Reading substitutions in a nanobody against integration host factor subunit alpha

The target is integration host factor subunit alpha: MALTKADLAENLFEKLGYSKRDAKETVEMFFEEIRKALESGEQVKLSGFGNFDLRDKNERPGRNPKTGEDIPISARRVVTFRPGQKLKARVENIKPD

The starting nanobody, numbered sequentially rather than by an antibody scheme, is: EVQVVESGGGLVQPGGSLRLSCAASGFTESFTIYATGWYRQAPGNQHERVAIIYLLNLEVYPDSVKGRFTISRDNAKNTGYLQMNSLKSEDTAVYYCATGVYRGGEYYLDYWGQGTQVTVSS

The predicted pose of the binder on its target:
Amino acid sequence: MALTKADLAENLFEKLGYSKRDAKETVEMFFEEIRKALESGEQVKLSGFGNFDLRDKNERPGRNPKTGEDIPISARRVVTFRPGQKLKARVENIKPD
Amino acid sequence: EVQVVESGGGLVQPGGSLRLSCAASGFTESFTIYATGWYRQAPGNQHERVAIIYLLNLEVYPDSVKGRFTISRDNAKNTGYLQMNSLKSEDTAVYYCATGVYRGGEYYLDYWGQGTQVTVSS
């Protein structure tokens, strides 16, 4: 039921005439470049689809519940996806039933 | 041999806009499979990537230009573009276009232009 990277590669093979090897490599390359960009703290934009953005969460106070010792909760980076207007419009046309 | 030539630089006031072009030729493959990036270098600094576009028009921007710069390309003309809006004095630099292909698990931007000067000043 979930769309997978393997499903995307199959569509490239079946619909666009890619060899199975080239289709798999293209899908892997696409997602690898997204991952590398996000690891580097950069914005990823897919025109007509949406954006991936990064948000940094600040370090905040915390406590070890077992010892009672003060241990701050570390800062971390969070990835968010913001759908573009074209994607939103297509989703809004979904009819129930 | 792949060659790239930048154009469109100039002097502009803060808040202004410029559009840079990167004309490319000599590809042995379709321009679509090449990644095309824009880099800038101010005196005393290293090159900074300000945008790159990969196959399937995947665009990547650093935080310093996000929301202000837009990379694009016209594959029929083998030409890339950088639309630069809301320019600031810190955007003053020589801007280079670079292009290359994916091989061995990495993109290699082997082909660079000579650069075009952008100056943002009152």

All structures and binding changes described here are computed predictions, not experimental observations.

Is this binder improved by p.Val101Arg, in CDR3? Prediction: it appears not; little changes. Neither the small valine nor the long, positively charged arginine keeps a steady contact with the target, so the new charge seems to have no partner in this setting. The starting design remains the parent, the best design so far, on which the next substitution is made.

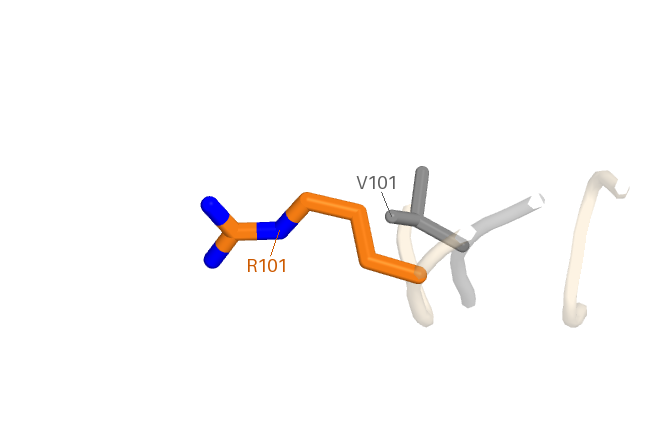
The site of p.Val101Arg, with the old side chain gray and the new one orange; target residues, blue in close-ups, are too distant to be drawn. The close-ups each come from a single predicted structure, whose polar contacts are dashed; only those that persist from model to model count as bonds in the text.

What does p.Leu55Pro, in CDR2, do to complex formation? Prediction: complex formation is strongly favoured. Proline rests against target Met29, as leucine does, and the gains appear nearby: binder Leu56 now meets target Thr26, and binder Leu58 meets target Glu33. Proline restricts the backbone, so it may hold the loop in a shape that presses these leucines onto the target's helix. This variant becomes the parent.

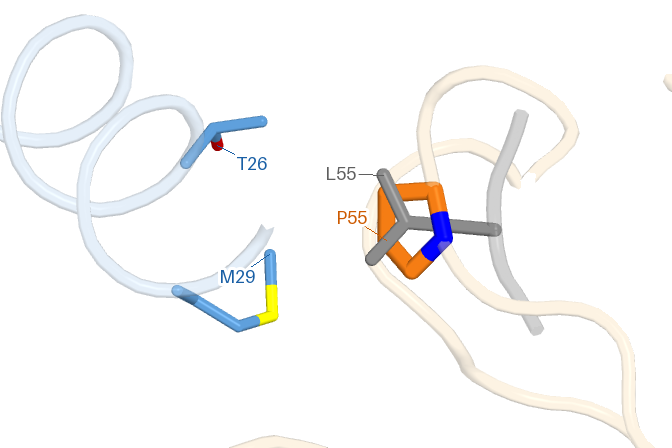
The substitution p.Leu55Pro beside target Thr26 and Met29.

Does p.Tyr54Gly, in CDR2, help or hurt? Prediction: it hurts badly. The parent's tyrosine lies against target Glu33 and hydrogen-bonds to it. Glycine has no side chain to do either job and also makes the backbone more flexible. Either change could explain the loss, but the variant cannot be placed reliably on the target, so its contacts are unknown. Tyr54 stays.

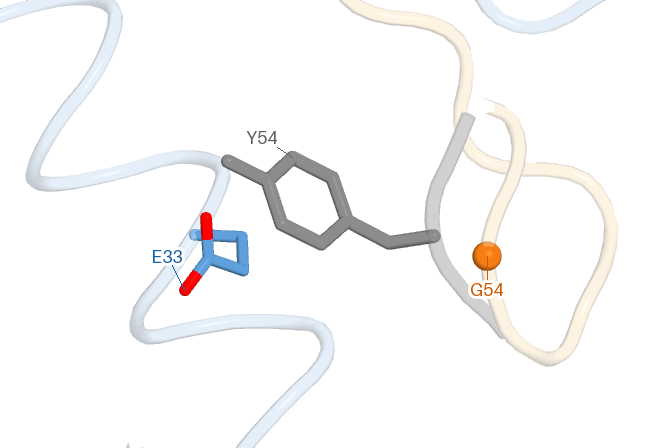
The substitution p.Tyr54Gly beside target Glu33.

Would you expect p.Val60Ser, in CDR2, to loosen this binder's hold on the target? Prediction: yes, it loosens greatly. Valine fits against target Ala37 and Glu42, where a helix gives way to a loop. Serine is smaller and polar, and probably cannot replace that branched, nonpolar surface. This is an inference from the parent, since no trustworthy bound arrangement emerges for the variant. Val60 is kept.

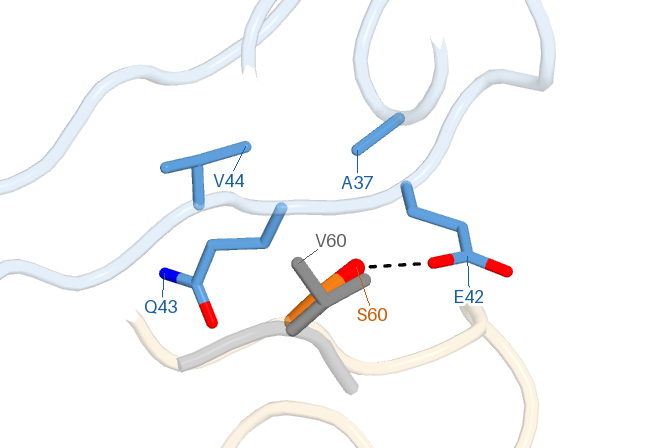
The substitution p.Val60Ser among target Ala37, Glu42, Gln43 and Val44.

Does the binder bind the target better with p.Ile33Leu, in CDR1? Prediction: yes, better. Isoleucine has no lasting contact with the target, whereas leucine settles against target Tyr18 and Asp22. The two side chains are equal in size, but leucine branches farther from the backbone, which plausibly puts its methyl groups within reach of this patch. Leu33 joins Pro55 in the parent.

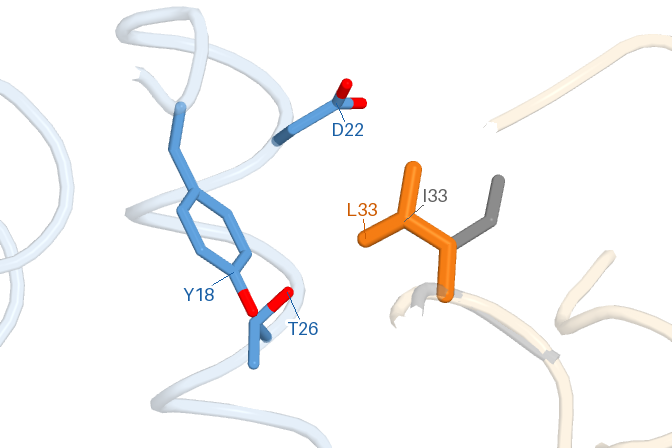
The substitution p.Ile33Leu with target Tyr18, Asp22 and Thr26.

Does p.Val60Thr, in CDR2, reduce binding to the target? Prediction: yes, it reduces it. Threonine keeps valine's contact with target Ala37 but loses the one with Glu42, and binder Leu56 parts from target Leu12. Threonine has nearly the shape of valine, with a hydroxyl in place of a methyl group. Together with the larger loss for serine, this suggests that the site values both branched shape and nonpolar character. The parent keeps its valine.

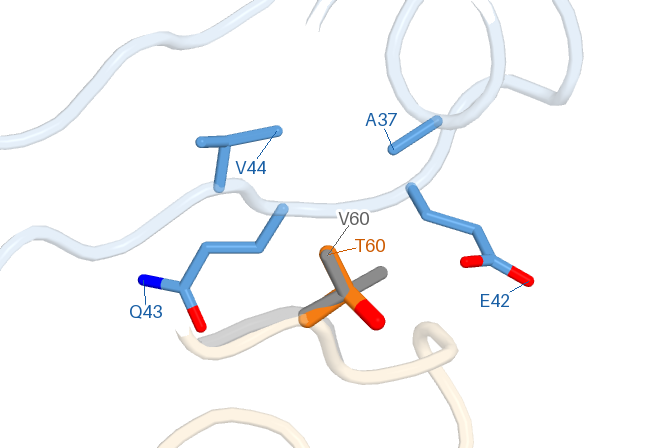
The substitution p.Val60Thr among target Ala37, Glu42, Gln43 and Val44.

Is this binder improved by p.Tyr61Gln, in CDR2? Prediction: it appears not; binding worsens. Both residues form a backbone-to-backbone hydrogen bond with Gln43 in a target strand, but only tyrosine also leans on target Lys45. An aromatic ring offers a broad face to the hydrocarbon stretch of a lysine, which the flexible, polar glutamine probably cannot match. The substitution is dropped.

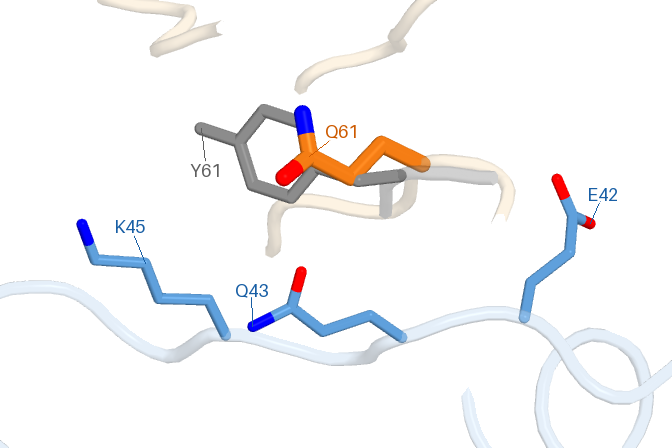
The substitution p.Tyr61Gln near target Glu42, Gln43 and Lys45.

How does p.Thr36Val, in CDR1, affect complex formation? Prediction: complex formation is essentially unaffected. Neither residue engages the target in a sustained way. Exchanging a hydroxyl and a methyl group matters at binder position 60, but seems to count for little here, away from the contact surface. The parent is unchanged.

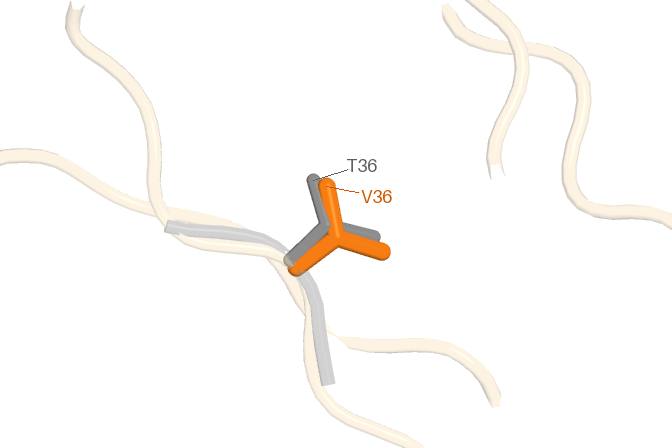
The site of p.Thr36Val, with no target residue near enough to draw.

Does p.Tyr107Leu, in CDR3, help or hurt? Prediction: neither. Tyrosine lies against target Met29 and Glu33, and leucine maintains neither contact. However, binder Tyr102 now meets target Glu33 and hydrogen-bonds to it. One tyrosine may be covering for the other, which would explain why lost contacts carry no clear cost. The parent retains Tyr107.

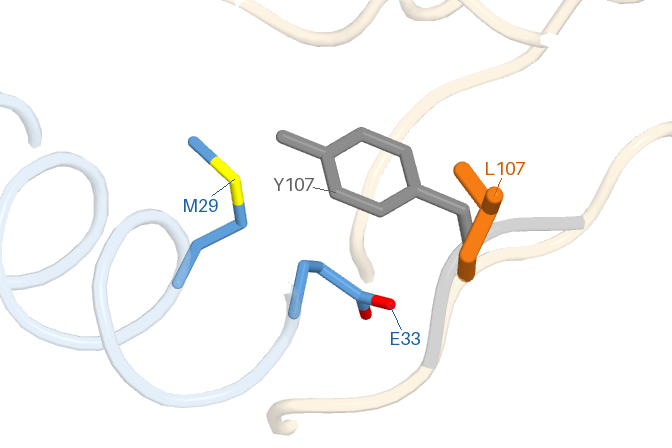
The substitution p.Tyr107Leu beside target Met29 and Glu33.

Would you expect p.Asn57Asp, in CDR2, to loosen the binder's hold? Prediction: no, the hold is about the same. Asparagine only grazes target Lys45, Leu46 and Ser47, and aspartate grazes Lys45 and Leu46, while binder Pro55 loses its contact with target Met29. A negative charge near a lysine looks attractive, but no salt bridge forms in the model. Asn57 stays.

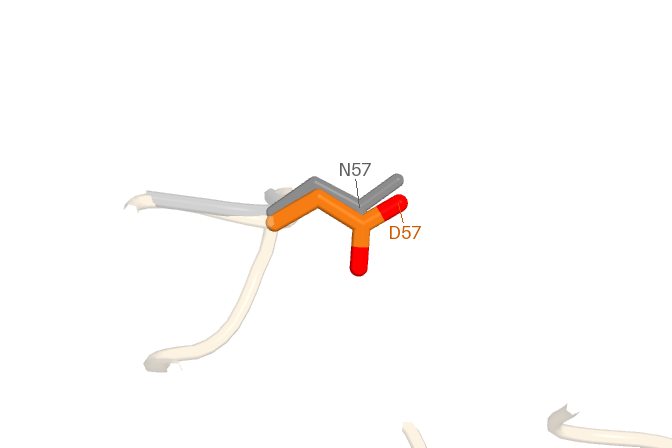
The site of p.Asn57Asp, with no target residue near enough to draw.

Does the binder bind better with p.Glu106Ala, in CDR3? Prediction: no, about the same. Although Glu106 forms a salt bridge with target Lys36 in the starting design, it merely brushes that lysine in the current parent, as does alanine. The charge pair therefore seems dispensable. Binder Pro55 again slips away from target Met29 without evident penalty, and the substitution is not carried forward.

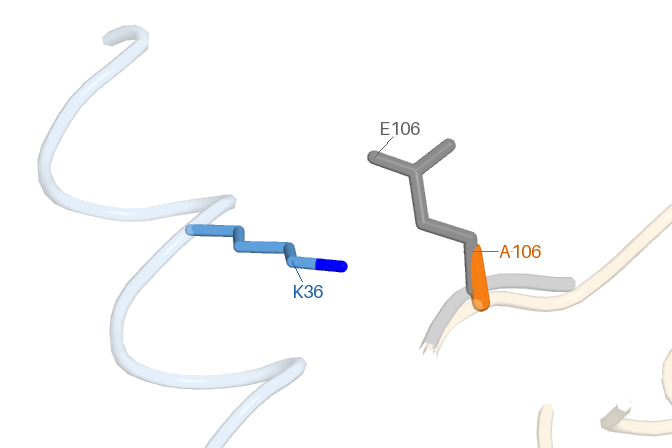
The substitution p.Glu106Ala near target Lys36.

Does p.Glu59Asp, in CDR2, reduce binding to the target? Prediction: yes, it reduces it sharply. Both residues lie against target Lys45 and share a backbone-to-backbone hydrogen bond with it, so the contacts do not explain the loss. Aspartate carries the same charge on a side chain one carbon shorter, a reminder that a conservative substitution need not be harmless. Glu59 is kept.

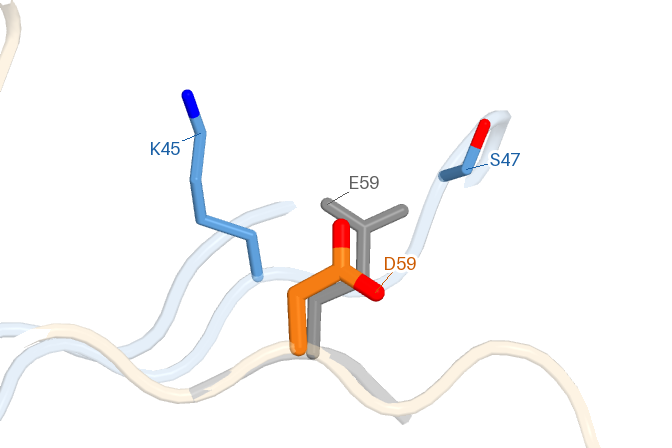
The substitution p.Glu59Asp with target Lys45 and Ser47.

Is this binder improved by p.Tyr54Arg, in CDR2? Prediction: it appears not; binding worsens greatly. Arginine might in principle pair with target Glu33, the residue that tyrosine covers and hydrogen-bonds to, yet the modelled complex is too uncertain to assign any contacts. Since glycine also fares badly, the position seems to need the flat ring of tyrosine, its hydroxyl, or both, and an opposite charge is no replacement. Tyr54 remains.

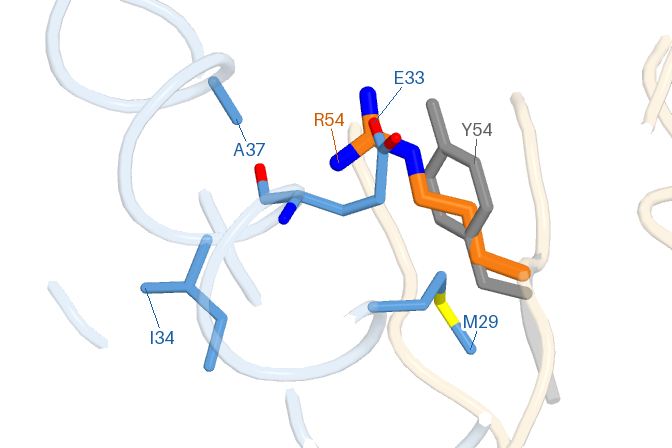
The p.Tyr54Arg variant laid onto the parent's pose, with target Met29, Glu33, Ile34 and Ala37.

What does p.Val101Arg, in CDR3, do to complex formation in the current parent? Prediction: complex formation is favoured. Valine still has no steady partner, but arginine now forms a salt bridge with target Asp22. Binder Tyr102 also gains a contact with target Glu25, while binder Pro55 loses target Met29 and binder Glu29 comes close to the like charge of target Asp22.

The same substitution is neutral in the first round. The parent has since acquired Pro55 and Leu33, and Leu33 itself touches target Asp22, so these changes may position the arginine for pairing, although no variant separates their roles. Arg101 is carried into the parent.

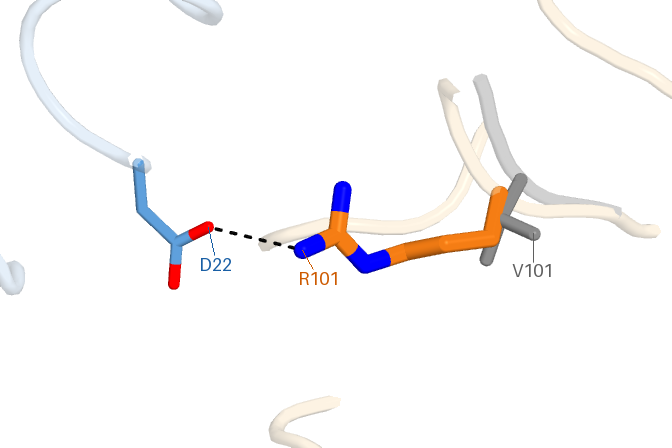
The substitution p.Val101Arg beside target Asp22.

Does p.Asn57Gly, in CDR2, help or hurt? Prediction: neither. Glycine skims target Lys45 and Leu46 just as asparagine does. Binder Glu29 is no longer close to target Asp22, but separating these like charges brings no clear gain. With aspartate also tolerated, the side chain at position 57 appears to contribute little, despite its place between interface leucines. The parent stands.

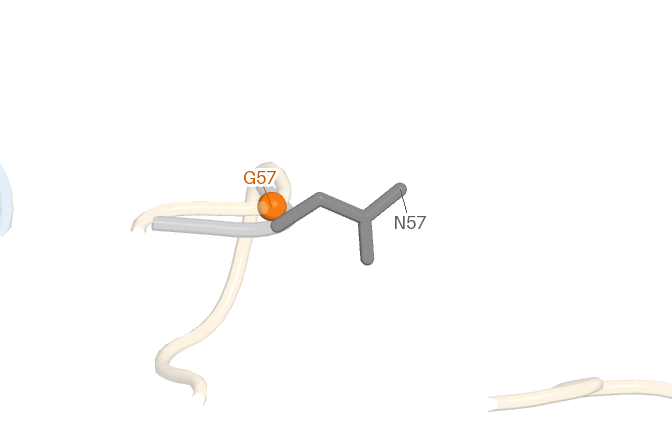
The site of p.Asn57Gly, with no target residue near enough to draw.

Would you expect p.Gly105Phe, in CDR3, to loosen the binder's hold? Prediction: no, the hold is essentially unchanged. Glycine has only a glancing contact with target Met29, and the much larger phenylalanine achieves no more. Aromatic rings often sit well against methionine, but this one is presumably not aimed at it. Gly105 stays.

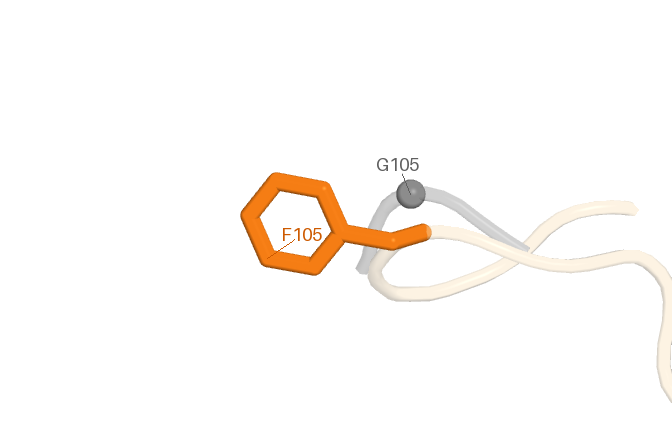
The site of p.Gly105Phe, with no target residue near enough to draw.

Does the binder bind better with p.Gly105Ser, at the same CDR3 position? Prediction: no, about the same. Serine keeps the faint contact with target Met29 and adds an equally faint one with Lys36, while binder Glu29 moves away from target Asp22. As neither a large nonpolar side chain nor a small polar one matters, this position probably lies at the rim of the interface. The substitution is set aside.

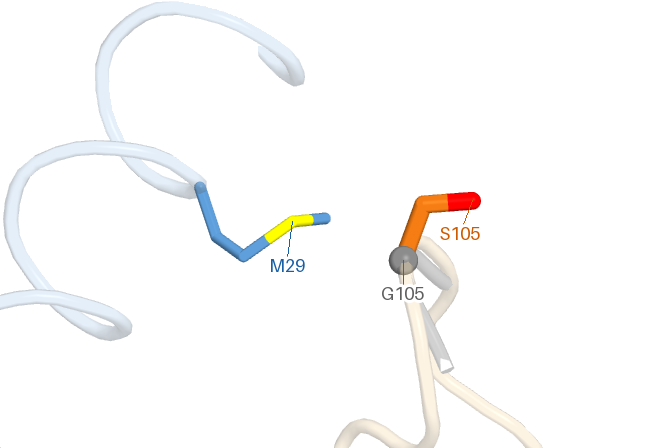
The substitution p.Gly105Ser near target Met29.

Does p.Tyr102Gly, in CDR3, reduce binding to the target? Prediction: no, binding holds. Tyrosine rests on target Glu25, whereas glycine only just reaches target Met29. Losing this ring costs little, in contrast to the same exchange at binder position 54, which suggests that the Glu25 contact is peripheral. The parent keeps Tyr102.

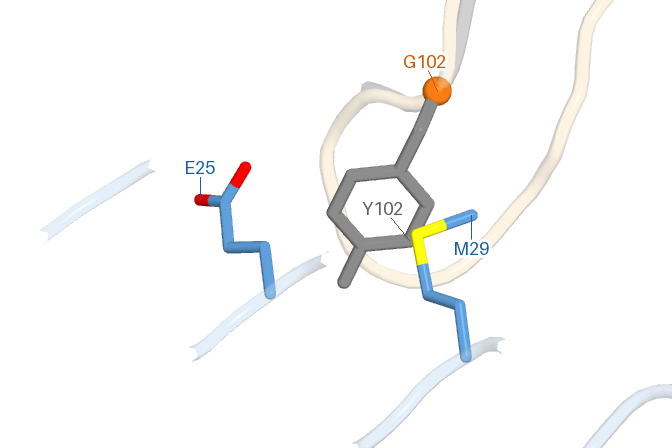
The substitution p.Tyr102Gly with target Glu25 and Met29.

The best design overall combines p.Leu55Pro, p.Ile33Leu and p.Val101Arg. It is predicted to bind far better than the starting nanobody, and its interface is modelled with confidence. Its sequence is: EVQVVESGGGLVQPGGSLRLSCAASGFTESFTLYATGWYRQAPGNQHERVAIIYPLNLEVYPDSVKGRFTISRDNAKNTGYLQMNSLKSEDTAVYYCATGRYRGGEYYLDYWGQGTQVTVSS

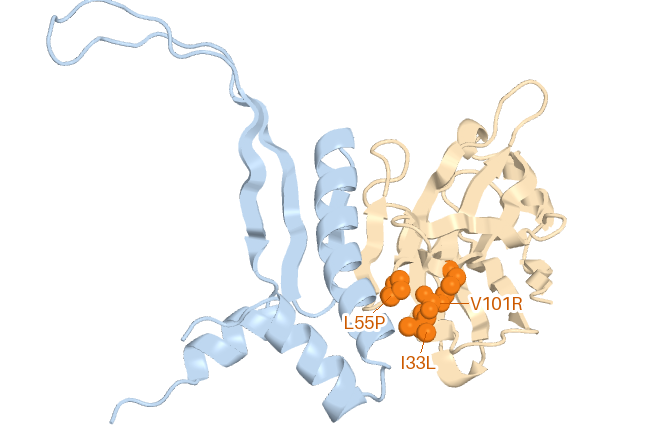
The whole final complex, with the target pale blue, the binder pale orange, and the side chains of binder Leu33, Pro55 and Arg101 as orange spheres.

What, then, does this target want from a binder? The predictions favour an interface carried by CDR2. Against the target's helix, they favour tyrosine at binder position 54 to engage target Glu33, proline at 55, probably to shape the loop, and nonpolar, branched valine at 60 against target Ala37 and the nearby Glu42. Binder Leu56 and Leu58, though never varied, supply hydrophobic contact around target Phe30. Along the target's strand, binder Glu59 and Tyr61 pair their backbones with target Lys45 and Gln43, and their side chains matter too: glutamate is preferred at 59 and the aromatic tyrosine at 61.

Beyond CDR2, the predictions favour leucine at binder position 33 against target Tyr18 and Asp22 and, with Leu33 and Pro55 present, arginine at 101 to pair with that aspartate. Binder positions 36, 57, 102, 105, 106 and 107 tolerate the individual substitutions tried but gain nothing from them. The changes to avoid, by these predictions, are glycine or arginine at 54, aspartate at 59, serine or threonine at 60, and glutamine at 61.